User: The target is quinol monooxygenase YgiN from Acidobacteriaceae.

Target sequence: MAEVRVIARAVAREDKADELKALLSGLVVPTRAEAGCVYDDLFESNLPGIFVFNELWQSQAHLDAHAASSHFKQIFGKADQILAEPLEVNLLTAVG

Starting nanobody: EVQLVESGGGLVQAGGSLRLSCVASGIIKGLNLMAWYRQPPGNERDWVATIISDPPRSADSVKGRFTVSRDNAKNTLYLQMNSLEPEDTATYYCWDIIRQIWGQGTLVTVSS

The predicted pose of the binder on its target:
Amino acid sequence: MAEVRVIARAVAREDKADELKALLSGLVVPTRAEAGCVYDDLFESNLPGIFVFNELWQSQAHLDAHAASSHFKQIFGKADQILAEPLEVNLLTAVG
Amino acid sequence: EVQLVESGGGLVQAGGSLRLSCVASGIIKGLNLMAWYRQPPGNERDWVATIISDPPRSADSVKGRFTVSRDNAKNTLYLQMNSLEPEDTATYYCWDIIRQIWGQGTLVTVSS
Repeated sequence: MAEVRVIARAVAREDKADELKALLSGLVVPTRAEAGCVYDDLFESNLPGIFVFNELWQSQAHLDAHAASSHFKQIFGKADQILAEPLEVNLLTAVG
Repeated sequence: EVQLVESGGGLVQAGGSLRLSCVASGIIKGLNLMAWYRQPPGNERDWVATIISDPPRSADSVKGRFTVSRDNAKNTLYLQMNSLEPEDTATYYCWDIIRQIWGQGTLVTVSS
């Protein structure tokens, strides 16, 4: 079973960093409760308004279900409206 | 495993309208985090619109003229382009955000 490693980067619009932080923080507990979520951690960058999720999912199908979930759509639907740039998502393969 | 195929590009006169389609194939549970990008000749790819939220977000350069939508029953993403200008000439790509997959692109040429 191929695990899926994800880094997602969200950048807040001007003066929206605190609002974005609050919204994204609301995703952490529900996401960790999803089937197939190995971990989901939210970090704040030292650069203003930049937030990063570090995630591991047991499979692509689990990540797909996460993206389709009502809690993701509800919360991230609001967060997306206050981003300065499109959500950046990278799928990772370990090299070290 | 998942493939994205754009269609609907072509030659259109300025002021005209065109609708692009992006059909997803393979084992898929819907098109939930999707975007349109475009690459003008000799330039880098530019963001056009993202459909994650309702309403979707669009770049300022196309706001009011371009509308993104999807039909989950057909696993298809759409870009409705109205009031086209020569500056809209580009190859248009759909992008699956969480799967990190680009389509092959469809060329739109807007003549004056």

Model: Every structure and binding outcome here is a prediction from a modeled interface, not a measurement.

User: Numbering each chain sequentially, what does L33F do in the nanobody's CDR1?

Model: L33F ranks far worse than the starting design, which remains the incumbent. The leucine rests against target A67 and F72, while the mutant has no reliable pose. The larger ring may not fit these surroundings, though that is only an inference.

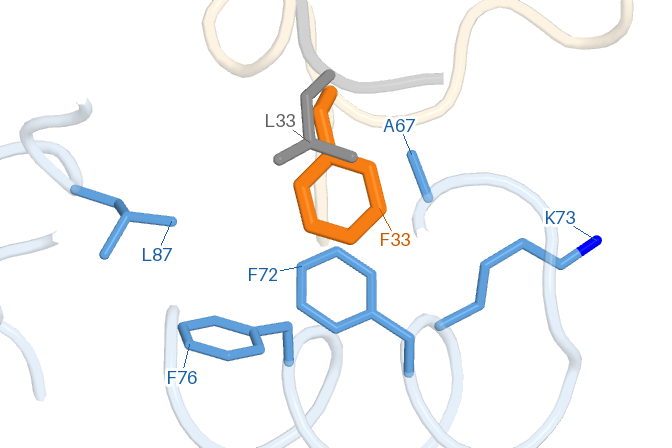
L33F near target A67, F72, F76 and L87, with the old side chain gray, the new one orange and target residues blue. Only one of the repeated predictions is pictured each time, with dashes for its possible hydrogen bonds; the text goes by what most predictions agree on, which may be fewer bonds.

User: What about Q100Y in CDR3?

Model: Q100Y is predicted to destabilize the complex greatly. The glutamine hydrogen-bonds to the backbone of target V89 and lies against target L91. With tyrosine the nanobody's placement becomes uncertain, perhaps because a rigid ring cannot reproduce the flexible amide's bonding geometry.

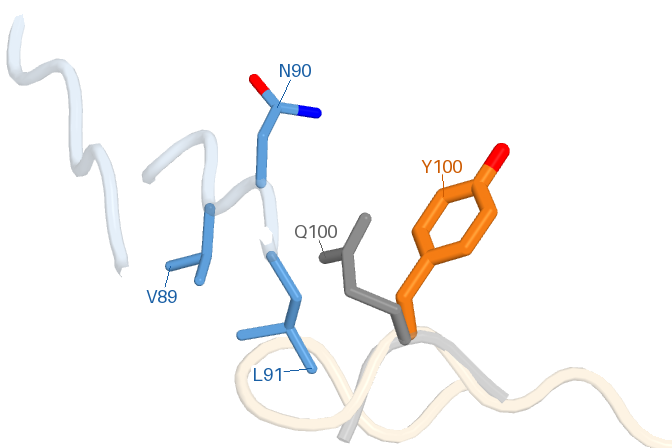
Q100Y overlaid on the earlier pose, beside target V89, N90 and L91.

User: How do K29Y and L33I fare together in CDR1?

Model: The pair ranks worse. Binder K29 has no steady partner here, whereas L33 meets target A67 and F72. Isoleucine branches closer to the backbone and might fit awkwardly there, but the mutant lacks a dependable pose, and neither swap can be singled out.

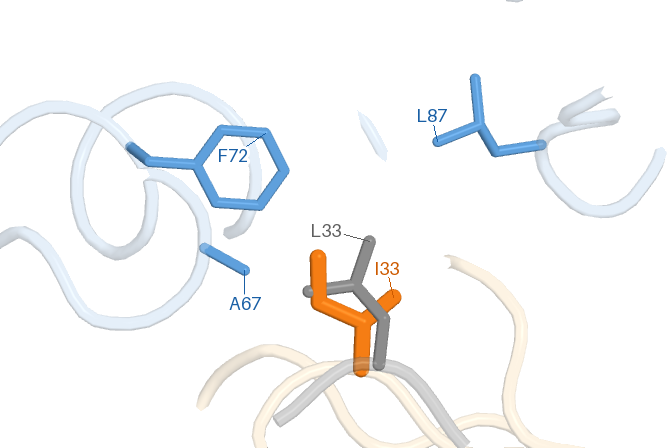
L33I with target A67, F72 and L87.

User: And N32K in the same loop?

Model: N32K ranks far worse. The asparagine sits against target A67 and A68 and hydrogen-bonds to target K73. Lysine would bring a longer, positive side chain toward that positive partner, a plausible reason why no convincing arrangement emerges.

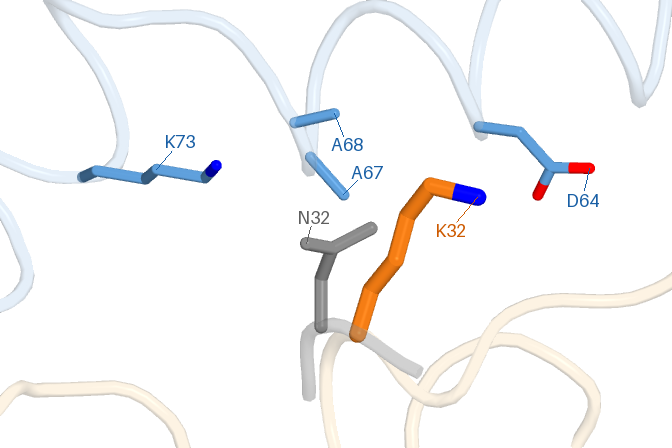
N32K with target D64, A67, A68 and K73.

User: What happens with S53Q and R57L in CDR2?

Model: Together they are predicted to destabilize the complex severely. Binder S53 only grazes target G77, but R57 forms a salt bridge with target D80, hydrogen-bonds to the backbones of D80 and L83, and leans on Q81. The mutant's pose is unresolved. Leucine cannot supply those polar interactions, so I suspect the lost arginine, although S53Q may contribute.

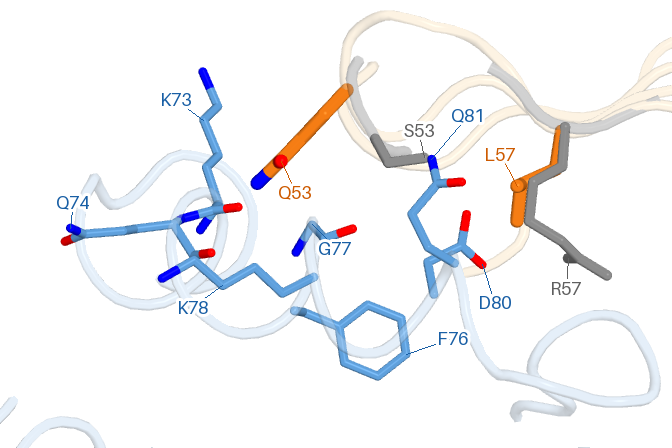
R57L and S53Q overlaid on the earlier pose, near target G77, D80 and Q81.

User: How does the CDR3 charge reversal R99E do?

Model: It ranks far worse. Binder R99 makes a salt bridge with target D64, and the glutamate mutant cannot be placed with confidence. Turning an attractive pair into two neighboring negative charges is a likely cause.

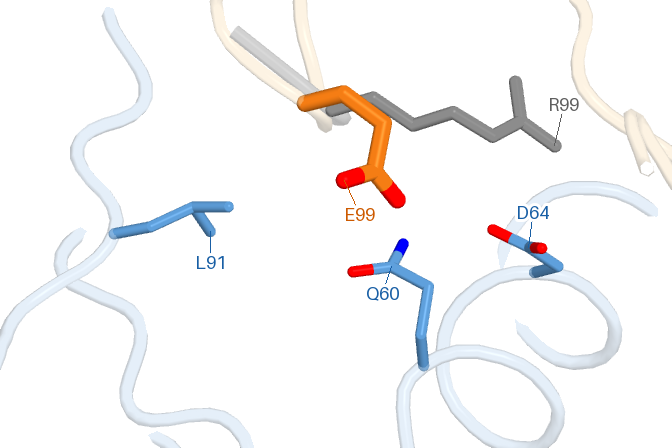
R99E overlaid on the earlier pose, near target Q60, D64 and L91.

User: What if L33F comes with I97V in CDR3?

Model: This mutant ranks better and becomes the incumbent, carrying both swaps forward. Where binder L33 meets target A67 and F72, F33 reaches a hydrophobic patch of F72, F76 and L87. Binder V97 only brushes target V89, against which isoleucine sits more fully. Elsewhere, binder Q100 gains packing against V89, and binder N32 loses its hydrogen bond to target K73.

Since L33F alone ranks far worse, its effect depends on position 97. The smaller valine may make room for the ring, but there is no I97V single mutant to show what valine offers by itself.

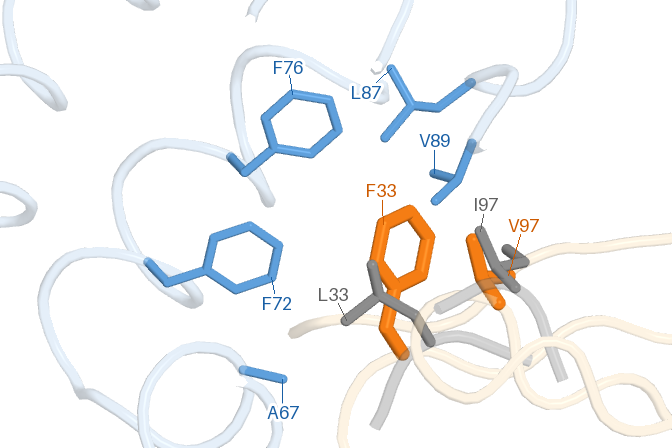
L33F and I97V with target F72, F76, L87 and V89.

User: What do T50V and P55D do in CDR2?

Model: They rank far worse than the new incumbent. Binder T50 lightly touches target D80, and the backbone of binder P55 hydrogen-bonds to target Q81. No trustworthy pose remains. Losing proline could loosen the loop, aspartate adds negative charge near D80, and valine removes a hydroxyl, but these effects cannot be separated.

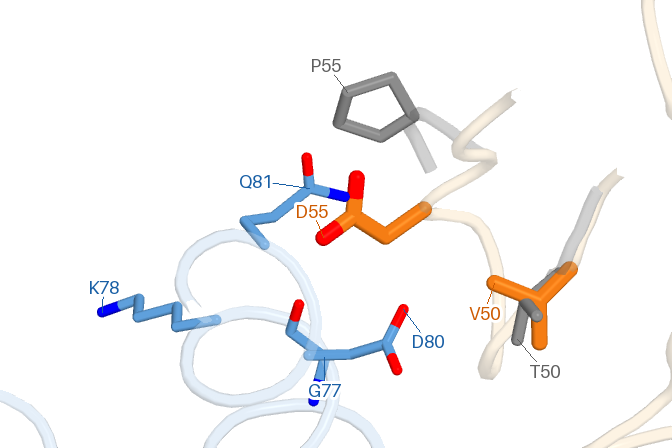
P55D and T50V overlaid on the earlier pose, near target G77, D80 and Q81.

User: Suppose F33L restores the leucine, alongside V97K?

Model: That combination is predicted to destabilize the complex strongly. Binder L33 keeps target F72 but gives up F76 and L87, while K97 trades a faint contact with target V89 for a hydrogen bond to the L87 backbone. Binder N32 gains a bond to the backbone of target A67, but binder K29, N32 and Q100 lose packing against target A65, A68 and V89, respectively. The new bonds apparently cannot repay the lost packing and the cost of a charge beside nonpolar residues.

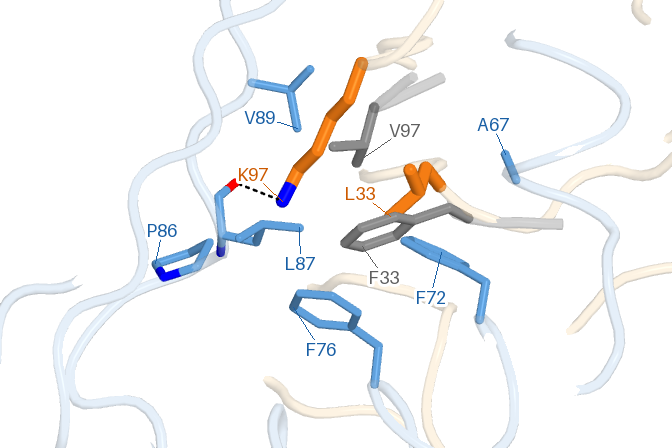
F33L and V97K with target F72, F76, L87 and V89.

User: How does Q100I compare?

Model: Q100I ranks far worse. The incumbent's glutamine touches target V89 and L91 and bonds to the V89 backbone. Isoleucine is nonpolar like those residues, but its side chain cannot make that hydrogen bond, which may explain why the model settles on no clear pose.

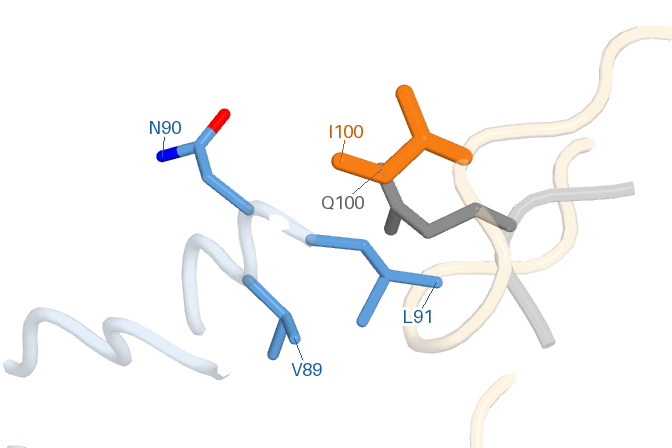
Q100I with target V89, N90 and L91.

User: What about K29Y by itself?

Model: K29Y is predicted to stabilize the complex and joins the incumbent. In this background binder K29 contacts target A65, and tyrosine covers both D64 and A65. Its broad ring probably lies better along the helix surface. The earlier pairing with L33I ranks worse, but it also differs at binder positions 33 and 97, so a losing pair need not rule out each of its swaps.

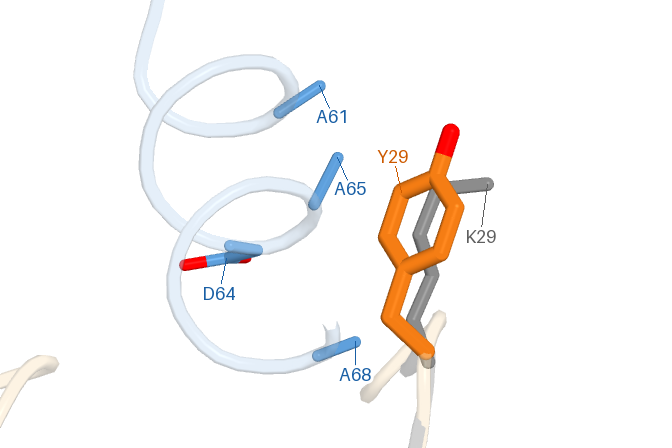
K29Y with target A61, D64, A65 and A68.

User: And I52Q in CDR2 with V97W in CDR3?

Model: This mutant ranks far worse. Binder I52 nestles among target K73, F76, G77 and D80, while V97 skims target L87 and V89. After the swaps, the binding geometry is uncertain. Glutamine may weaken nonpolar packing and tryptophan may crowd its neighbors, so either or both could be responsible.

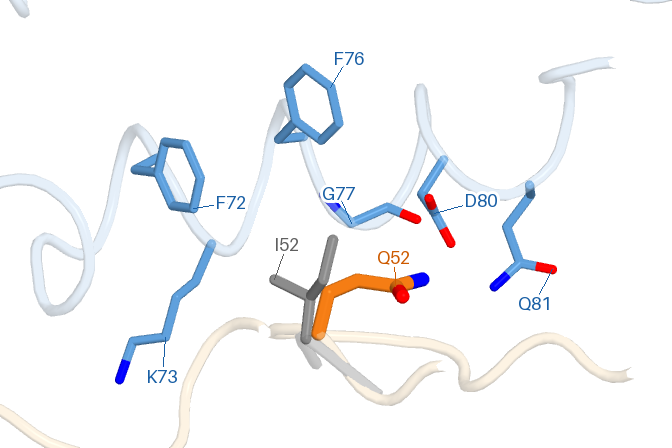
I52Q overlaid on the earlier pose, near target K73, F76, G77 and D80.

User: What does I52W do?

Model: The prediction is that I52W greatly destabilizes the complex. Tryptophan retains target F76 and D80 and adds a hydrogen bond to D80, but loses K73 and G77. Binder S53 also bonds to D80, binder F33 shifts from target L87 to A67, and binder R99 loses packing against target D64. The bulky ring seems to disturb the wider fit by more than the extra hydrogen bonds can offset.

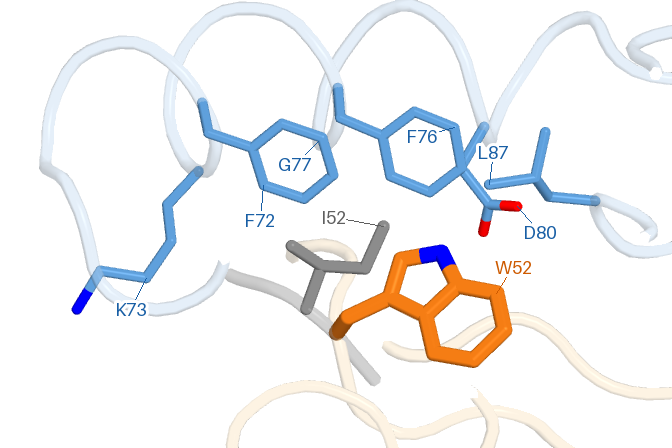
I52W with target K73, F76, G77 and D80.

User: How does R99Y fare?

Model: It ranks far worse. Binder R99 both lies against target D64 and forms a salt bridge with it, whereas tyrosine yields no reliable placement. Together with R99E, this suggests that the positive charge matters, and that merely avoiding repulsion is not enough.

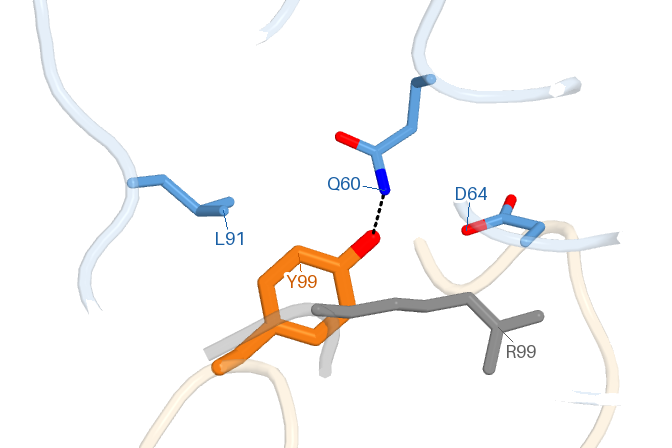
R99Y with target Q60, D64 and L91.

User: What is the result for Q100W?

Model: Q100W is predicted to destabilize the complex sharply. Glutamine's contacts with target V89 and L91 give way to an ill-defined pose. Tyrosine, isoleucine and tryptophan all fare poorly despite their different shapes, pointing to a need for a slender amide that can reach the V89 backbone.

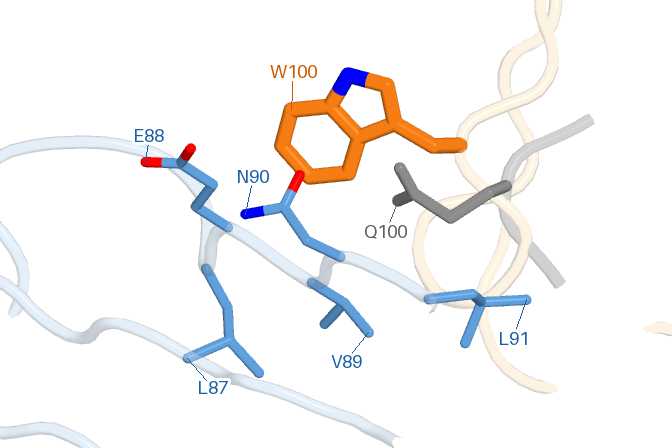
Q100W with target L87, E88, V89, N90 and L91.

User: What about R57Y combined with Q100L?

Model: The pair ranks far worse. Binder R57 sits near the like charge of target R13, yet it touches target D80 and Q81 and holds D80 through a salt bridge and a bond to its backbone. Tyrosine removes the charge, while leucine removes the amide that bonds to target V89. Both losses plausibly hurt, but the mutant has no credible pose and their shares are unknown.

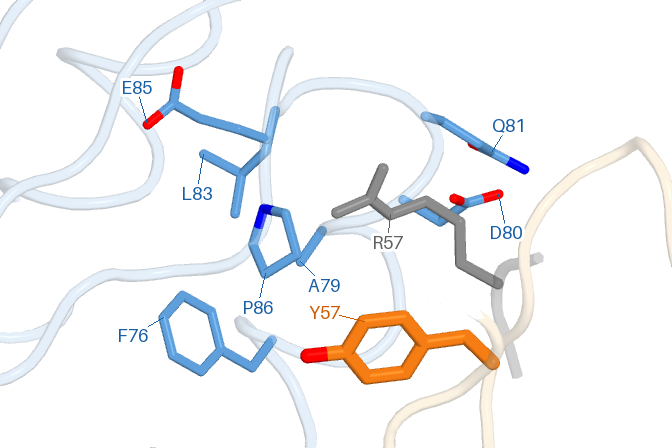
R57Y with target D80, Q81, L83 and E85.

User: What happens with I98F in CDR3?

Model: I98F ranks far better and enters the incumbent. Isoleucine contacts target L63, A67 and F72. Phenylalanine keeps these and adds H66 and V89, while its backbone hydrogen-bonds to target Q60. Binder N32 regains its bond to target K73 and binder I52 reaches target F72, although binder Q100 loses packing against V89. The ring appears to fill a largely hydrophobic space between helix and strand that isoleucine only partly occupies.

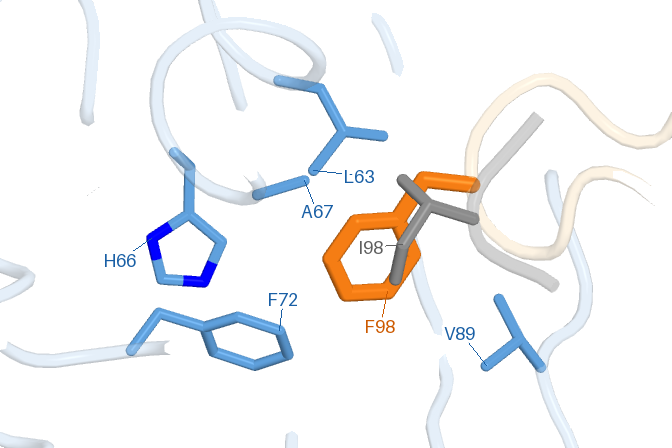
I98F with target L63, H66, A67, F72 and V89.

User: How do Y29L and V97A do together?

Model: They rank worse, so the incumbent stands. Binder L29 still touches target D64 and A65, as tyrosine does, but A97 scarcely reaches target V89, against which valine now sits. Binder R99 also loses packing against D64. The smaller side chains may leave a looser interface, though neither swap is isolated.

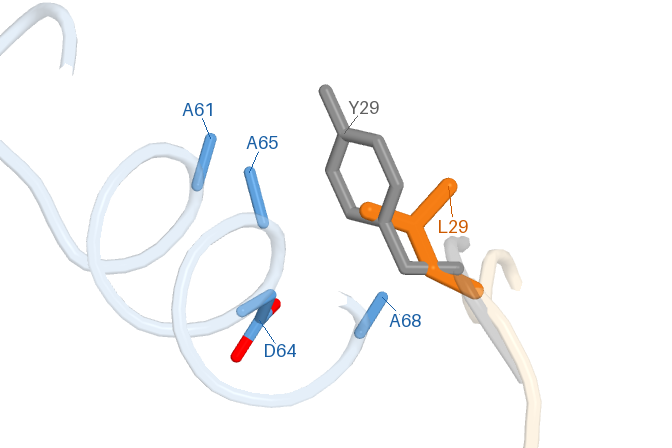
Y29L with target A61, D64, A65 and A68.

User: Which design is best overall, and what does this target want from a binder?

Model: The best design carries K29Y, L33F, I97V and I98F. It ranks far better than the start, and its interface is predicted with confidence.

Its sequence: EVQLVESGGGLVQAGGSLRLSCVASGIIYGLNFMAWYRQPPGNERDWVATIISDPPRSADSVKGRFTVSRDNAKNTLYLQMNSLEPEDTATYYCWDVFRQIWGQGTLVTVSS

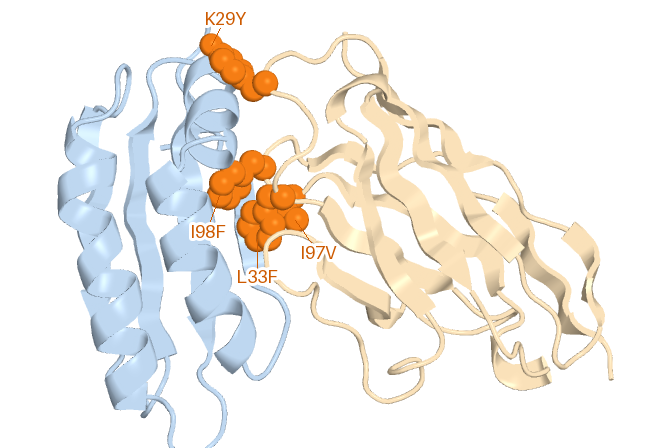
The whole final complex, with the target pale blue, the binder pale orange and side chains that differ from the start as orange spheres.

The predictions favor an aromatic center, with binder F98 between target L63, H66, A67, F72 and V89, and binder F33 against target F72, F76 and L87. Moderately sized hydrophobic residues suit the positions alongside: valine at binder 97, paired with F33, and isoleucine at 52. Binder Y29 adds a ring over target D64 and A65.

Around that center, they favor keeping the polar anchors: binder R99 for target D64, Q100 for the target V89 backbone and, on evidence from paired swaps only, R57 for target D80. Binder N32 offers a short, neutral partner for target K73. Binder P55 and framework W47 also meet the target, at Q81 and P86, but their individual value is untested.

The predictions argue against removing those anchors, placing lysine at 32 or glutamate at 99, and forcing tryptophan into 52. Mutants that gain hydrogen bonds while giving up central packing rank far worse, so added bulk or polarity looks most promising where it preserves the surrounding fit.